# Fitting a minibinder to a SinR family protein

The surface this binder covers, on a SinR family protein from Xanthomonas citri, mixes greasy and polar chemistry. Leucines and a histidine sit near a polar stretch of strand, an aspartate follows in a loop, and a helix offers a tryptophan.

Target sequence: MSGFIVSYDLHAQGQNYPCITGKLKELGAWHMQQSVWLVQSDLTATQLRDHLIGCLASNDKLFVAKMTSAAWKTMGQEADKWIKSIIT

Starting binder, 94 residues: NNPFMSGKAALTQIRLTFGPIIRKYAGKSRRARRLLRQLRRAVKRLKKAPPRRYERGAKRIVRRLGRASPKIRRAMKRVARRRAPILRRAARAQ

The binder's N-terminal loop meets target W82 and Q40, its helix 1 lies across target L27, S41, L43 and H51, and its helix 4 reaches target M1 and D42. All structures and binding outcomes here are computed, not measured. Each variant is compared with the baseline, the best design so far, which is initially the starting binder.

## 1. P3R

How does predicted affinity change with P3R? It holds steady, so the baseline stays. Binder P3, in the N-terminal loop, rests against target W82, while arginine only grazes target E78. That proline contact appears dispensable.

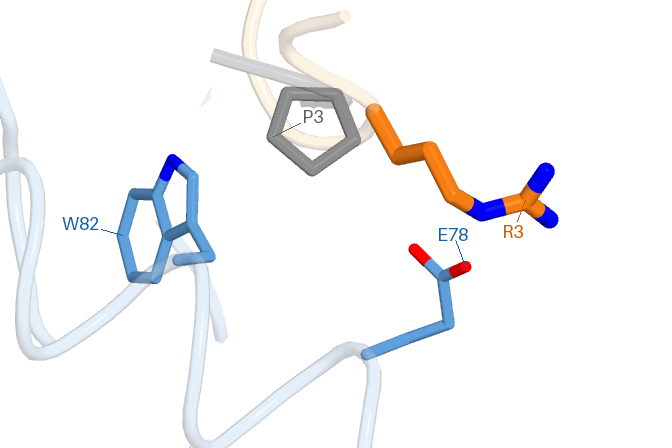
P3R near target E78 and W82, with the old side chain gray, the new one orange and target residues blue. The close-ups each come from a single predicted structure, whose polar contacts are dashed; the text goes by what most predictions agree on, which may be fewer bonds.

## 2. L16F and I86L

Is the L16F, I86L variant predicted to bind more tightly than the baseline? No, it comes out weaker and is dropped. Binder L16 in helix 1 sits against target L43 and H51, and binder I86 in helix 4 touches target M1. The variant cannot be placed reliably, and either change of shape could be responsible.

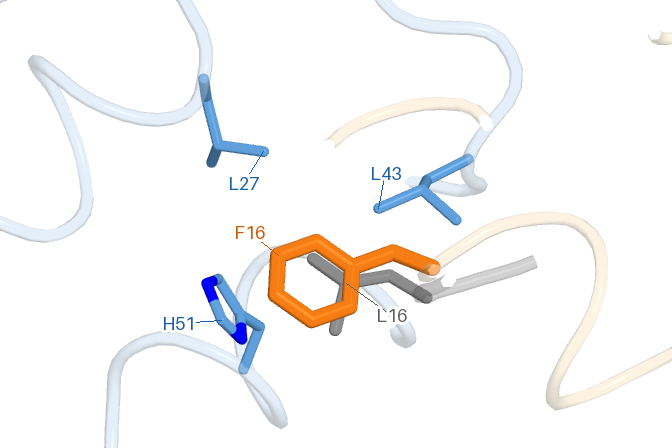
L16F with target L27, L43 and H51.

## 3. F4R

What happens to predicted affinity when F4R enters the binder's loop? It stays about level, and the mutation is not kept. Phenylalanine leans on target W82, whereas arginine finds no lasting partner, suggesting that this aromatic pairing adds little.

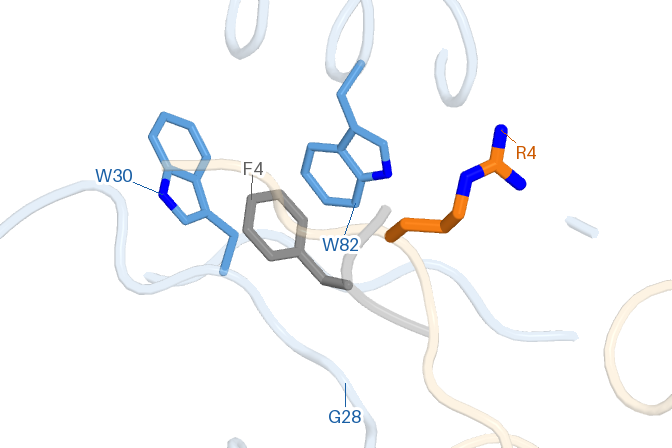
F4R with target G28, W30 and W82.

## 4. N2D and P3I

True or false: the N2D, P3I variant and the baseline bind about equally? True, by prediction, so the baseline stands. Binder N2 touches target W82 and hydrogen-bonds to it and to Q40; aspartate keeps none of this. Isoleucine at binder position 3 reaches target W30 and E78 as well as W82, so a gain may offset a loss.

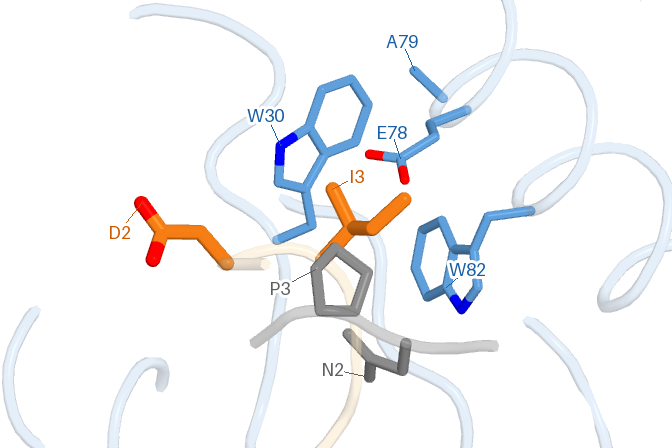
N2D and P3I with target W30, E78, A79 and W82, the old binder overlaid on the new pose.

## 5. M5Q and T12S

How do M5Q and T12S shift predicted affinity? It falls, and both are discarded. Binder M5 in the loop contacts target Q40, and binder T12 in helix 1 contacts target E26. Both mutations reduce nonpolar surface, but without a dependable model of the complex the cause stays open.

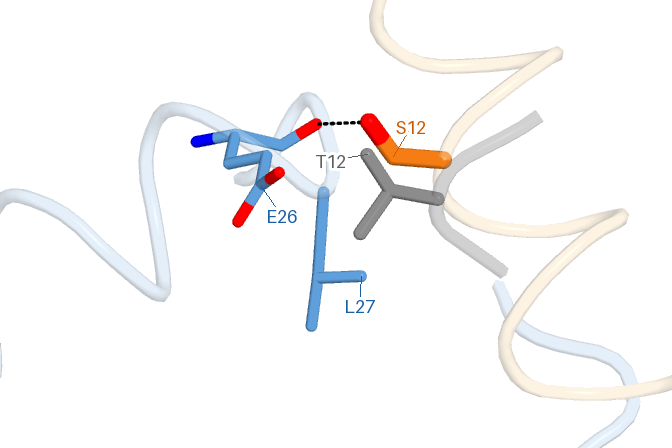
T12S with target E26 and L27.

## 6. A9P

Does A9P tighten binding? No, predicted binding weakens, and alanine stays. Binder A9 lies against target L27, and the variant has no clear docking position. Proline lacks a backbone amide hydrogen, so it may distort helix 1.

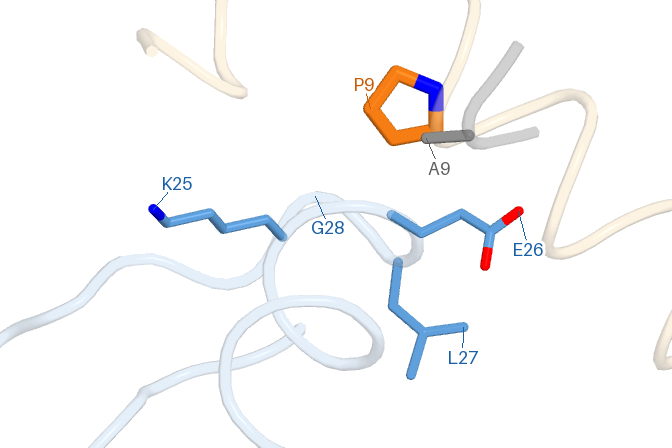
A9P with target K25, E26, L27 and G28.

## 7. M5V and R82Q

What happens when M5V and R82Q arrive together? Computed affinity drops, so neither is kept. Binder M5 touches target Q40, and binder R82 in helix 4 forms a salt bridge with target D42. Losing that charge is a plausible cause, but the new pose is uncertain and M5V could also contribute.

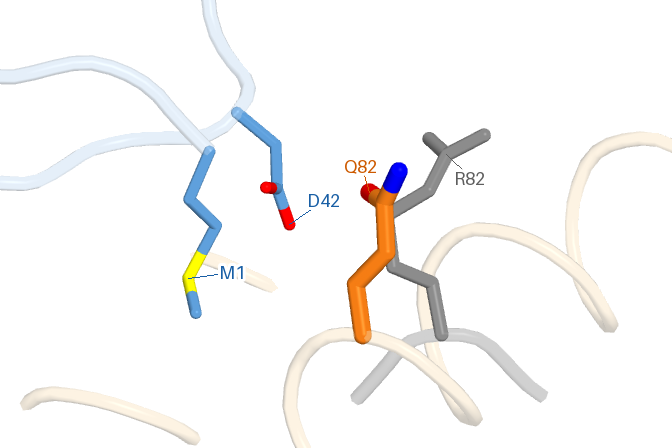
R82Q with target M1 and D42.

## 8. L16S

L16S leaves binding about the same: true or false? False; it is predicted to bind worse and is set aside. No trustworthy pose emerges, but a small, polar serine probably cannot cover target L43 and H51 as the binder's leucine does.

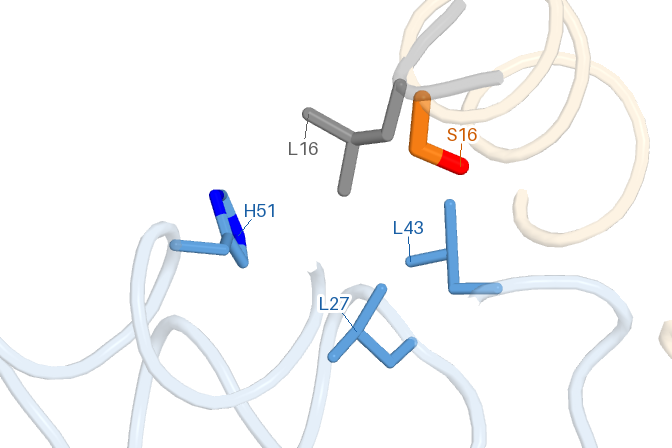
L16S with target L27, L43 and H51, the variant overlaid on the earlier design's pose.

## 9. T12R

Which way does predicted affinity move with T12R? Down, so threonine remains. Binder T12 touches target E26, which makes a salt bridge look possible, yet the variant settles into no convincing arrangement. Arginine may be too bulky here.

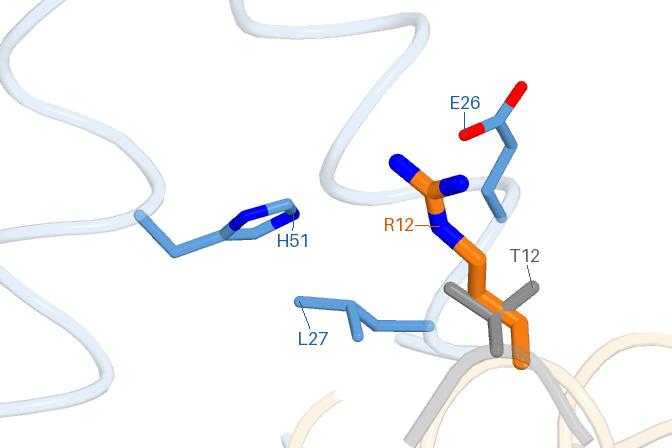
T12R with target E26, L27 and H51.

## 10. P3I and T17D

Does the P3I, T17D variant bind more tightly than the baseline? No, modelled binding is weaker, and the pair is dropped. Binder P3 contacts target W82, and binder T17 in helix 1 brushes target L43; their replacements cannot be located reliably. Since P3I is tolerated alongside N2D, suspicion falls on putting a charge beside the target's leucine.

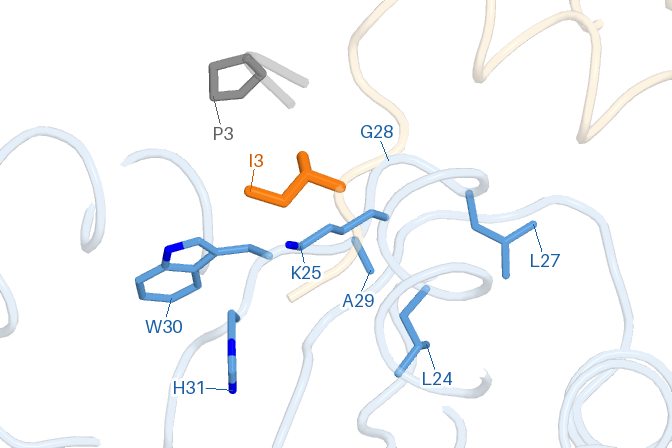
P3I with target L24, K25, L27, G28, A29, W30 and H31, the variant overlaid on the earlier design's pose.

## 11. L16Y

What does L16Y do to affinity? Predicted affinity falls, and leucine stays. The variant's placement is unresolved, but tyrosine's rigid ring may fit poorly where the binder's leucine meets target L43 and H51.

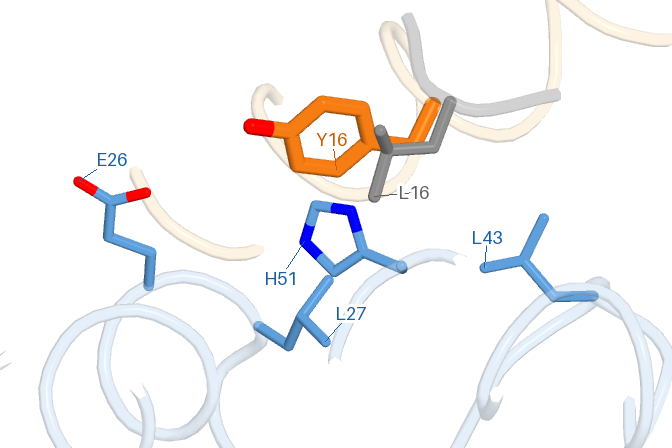
L16Y with target E26, L27, L43 and H51.

## 12. L16A

Is it true that L16A binds about as well as the baseline? No, it is predicted to bind worse, has no reliable pose and is discarded. Alanine suits helices, so the likely problem is lost contact with target L43 and H51. With both smaller and larger replacements faring worse, this spot seems to prefer leucine's size and shape.

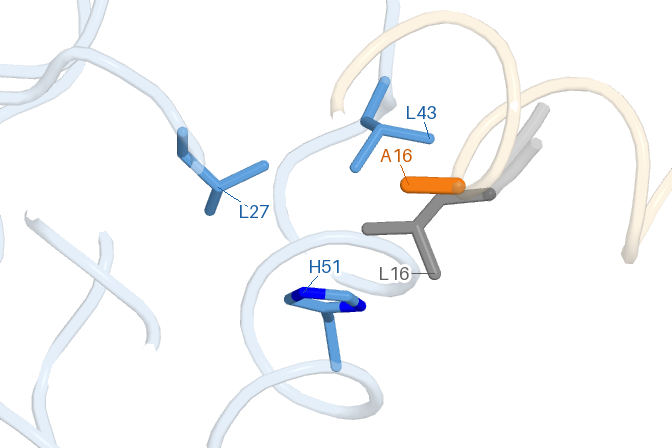
L16A with target L27, L43 and H51.

## 13. M5A and R83M

How does computed affinity respond to M5A with R83M? It barely moves, and the baseline is unchanged. The binder's loop loses the contacts of M5 with target Q40 and of P3 with target W82. In helix 4, methionine keeps arginine's contact with target M1 but gives up the salt bridge to target D42, which therefore looks nonessential.

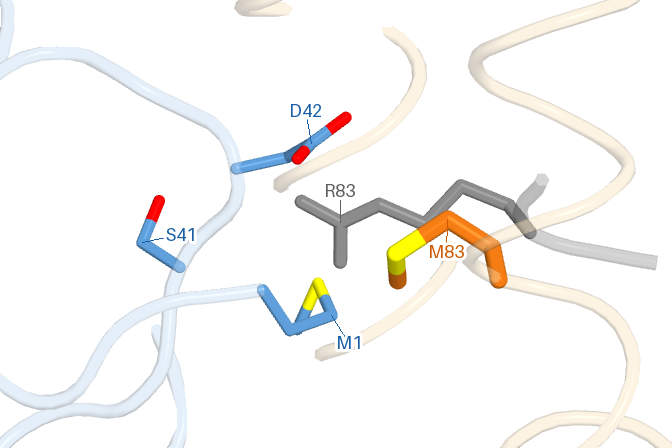
R83M with target M1, S41 and D42.

## 14. N2P

Does N2P give a tighter binder? No, predicted binding is essentially unchanged, so asparagine stays. Proline trades the hydrogen bonds to target Q40 and W82 for packing against target W30, A79 and W82. Binder P3 and F4 come off target W82, and binder A9 off target L27, suggesting that the loop has more than one workable arrangement.

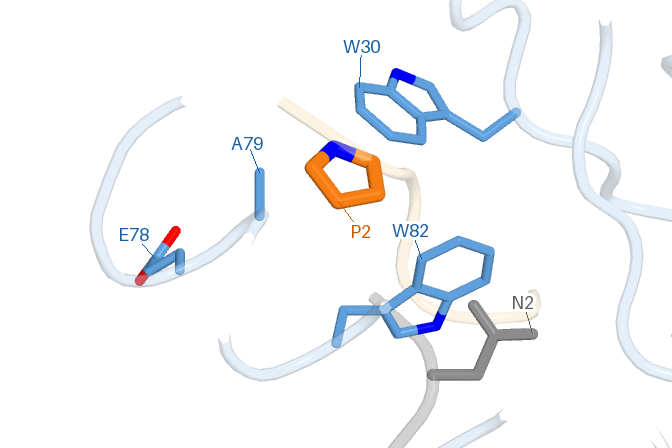
N2P with target W30, E78, A79 and W82, the old binder overlaid on the new pose.

## 15. F4H and P20A

What happens to affinity with F4H and P20A? Predicted affinity rises sharply, and this variant becomes the baseline. Where binder F4 leans on target W82, histidine's polar ring hydrogen-bonds to target E78. In helix 1, binder P20 skims target Q47, and alanine skims both L43 and Q47.

Elsewhere, binder T17 gains contact with target D42 and binder R82 with target M1, while binder A9 eases off target L27. Removing a proline may let the helix seat better, and the new hydrogen bond may help, but neither mutation is tested alone.

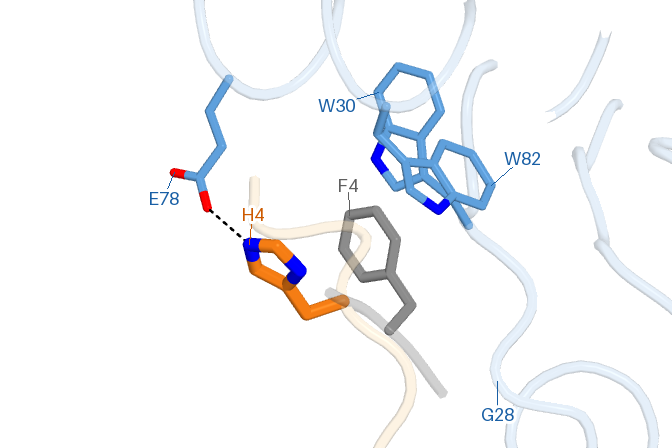
F4H with target G28, W30, E78 and W82.

## 16. Q13I

True or false: Q13I binds about as well as the new baseline? False; predicted binding is far worse, and glutamine stays. Binder Q13 in helix 1 hydrogen-bonds to the backbone of target L27 and Q40 and to target S41, while nestling against L27 and S41. Isoleucine's side chain cannot make those bonds, which likely explains why no credible pose remains.

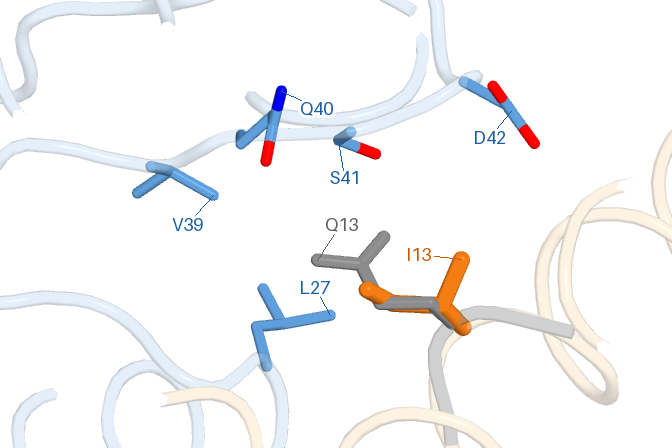
Q13I with target L27, V39, Q40, S41 and D42.

## 17. A9Q and R83E

How does predicted affinity change with A9Q and R83E? It falls, and both are dropped. Binder A9 only brushes target E26, L27 and G28; glutamine presses on E26 and G28 and hydrogen-bonds to the backbone of target K25. Binder E83 still touches target M1, but puts a negative charge beside target D42 in place of a salt bridge.

The binder also loses the links from H4, T17 and R82 to target E78, D42 and M1, respectively. Since neutral methionine is tolerated at position 83, repulsion is a reasonable suspect, though A9Q may share the blame.

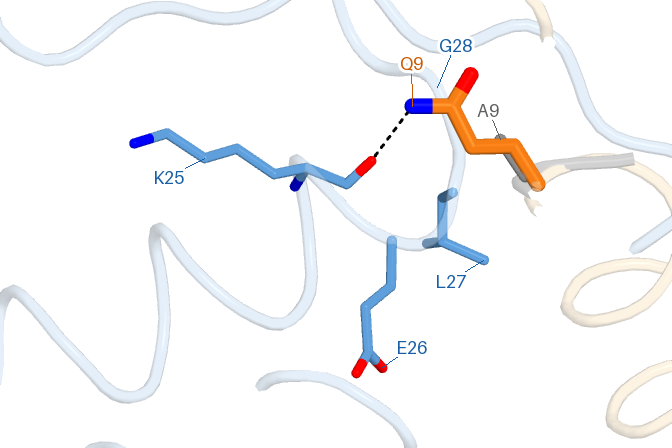
A9Q with target K25, E26, L27 and G28.

## 18. R83Y

Does R83Y bind more tightly than the baseline? Yes, predicted binding is tighter, and the mutation is kept. Tyrosine retains the contact with target M1 and, in place of the salt bridge, lies against target D42 and hydrogen-bonds to its backbone. That fit may be worth more than charge here.

The binder's loop shifts too: N2 gains a hydrogen bond to target Q40, and H4 swaps its bond to target E78 for contact with target W30 and W82.

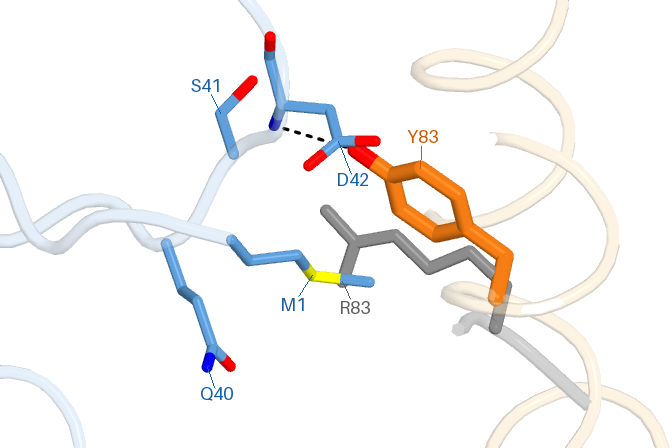
R83Y with target M1, Q40, S41 and D42.

## What this target wants

The best design carries F4H, P20A and R83Y. It is predicted to bind far better than the start, with a confidently modelled interface.

Final sequence: NNPHMSGKAALTQIRLTFGAIIRKYAGKSRRARRLLRQLRRAVKRLKKAPPRRYERGAKRIVRRLGRASPKIRRAMKRVARRYAPILRRAARAQ

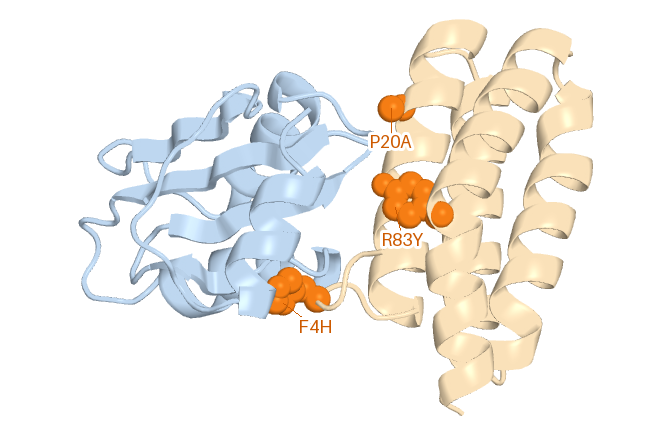
The final complex, with the target pale blue, the binder pale orange and the side chains of F4H, P20A and R83Y as orange spheres.

In the binder's helix 1, the predictions favor glutamine at 13 to hydrogen-bond with the target's backbone and leucine at 16 to cover target L43 and H51. In helix 4 they favor tyrosine at 83 against target M1 and D42 and, less certainly, arginine at 82 for its salt bridge. Histidine at 4 and alanine at 20 are favored as a pair, while loop positions 2 to 4 tolerate several kinds of side chain.

The predictions argue against isoleucine at binder position 13, small or aromatic residues at 16, proline at 9 and arginine at 12. Acidic residues at 17 and 83, near target L43 and D42, also look best avoided, though that evidence comes only from paired mutations.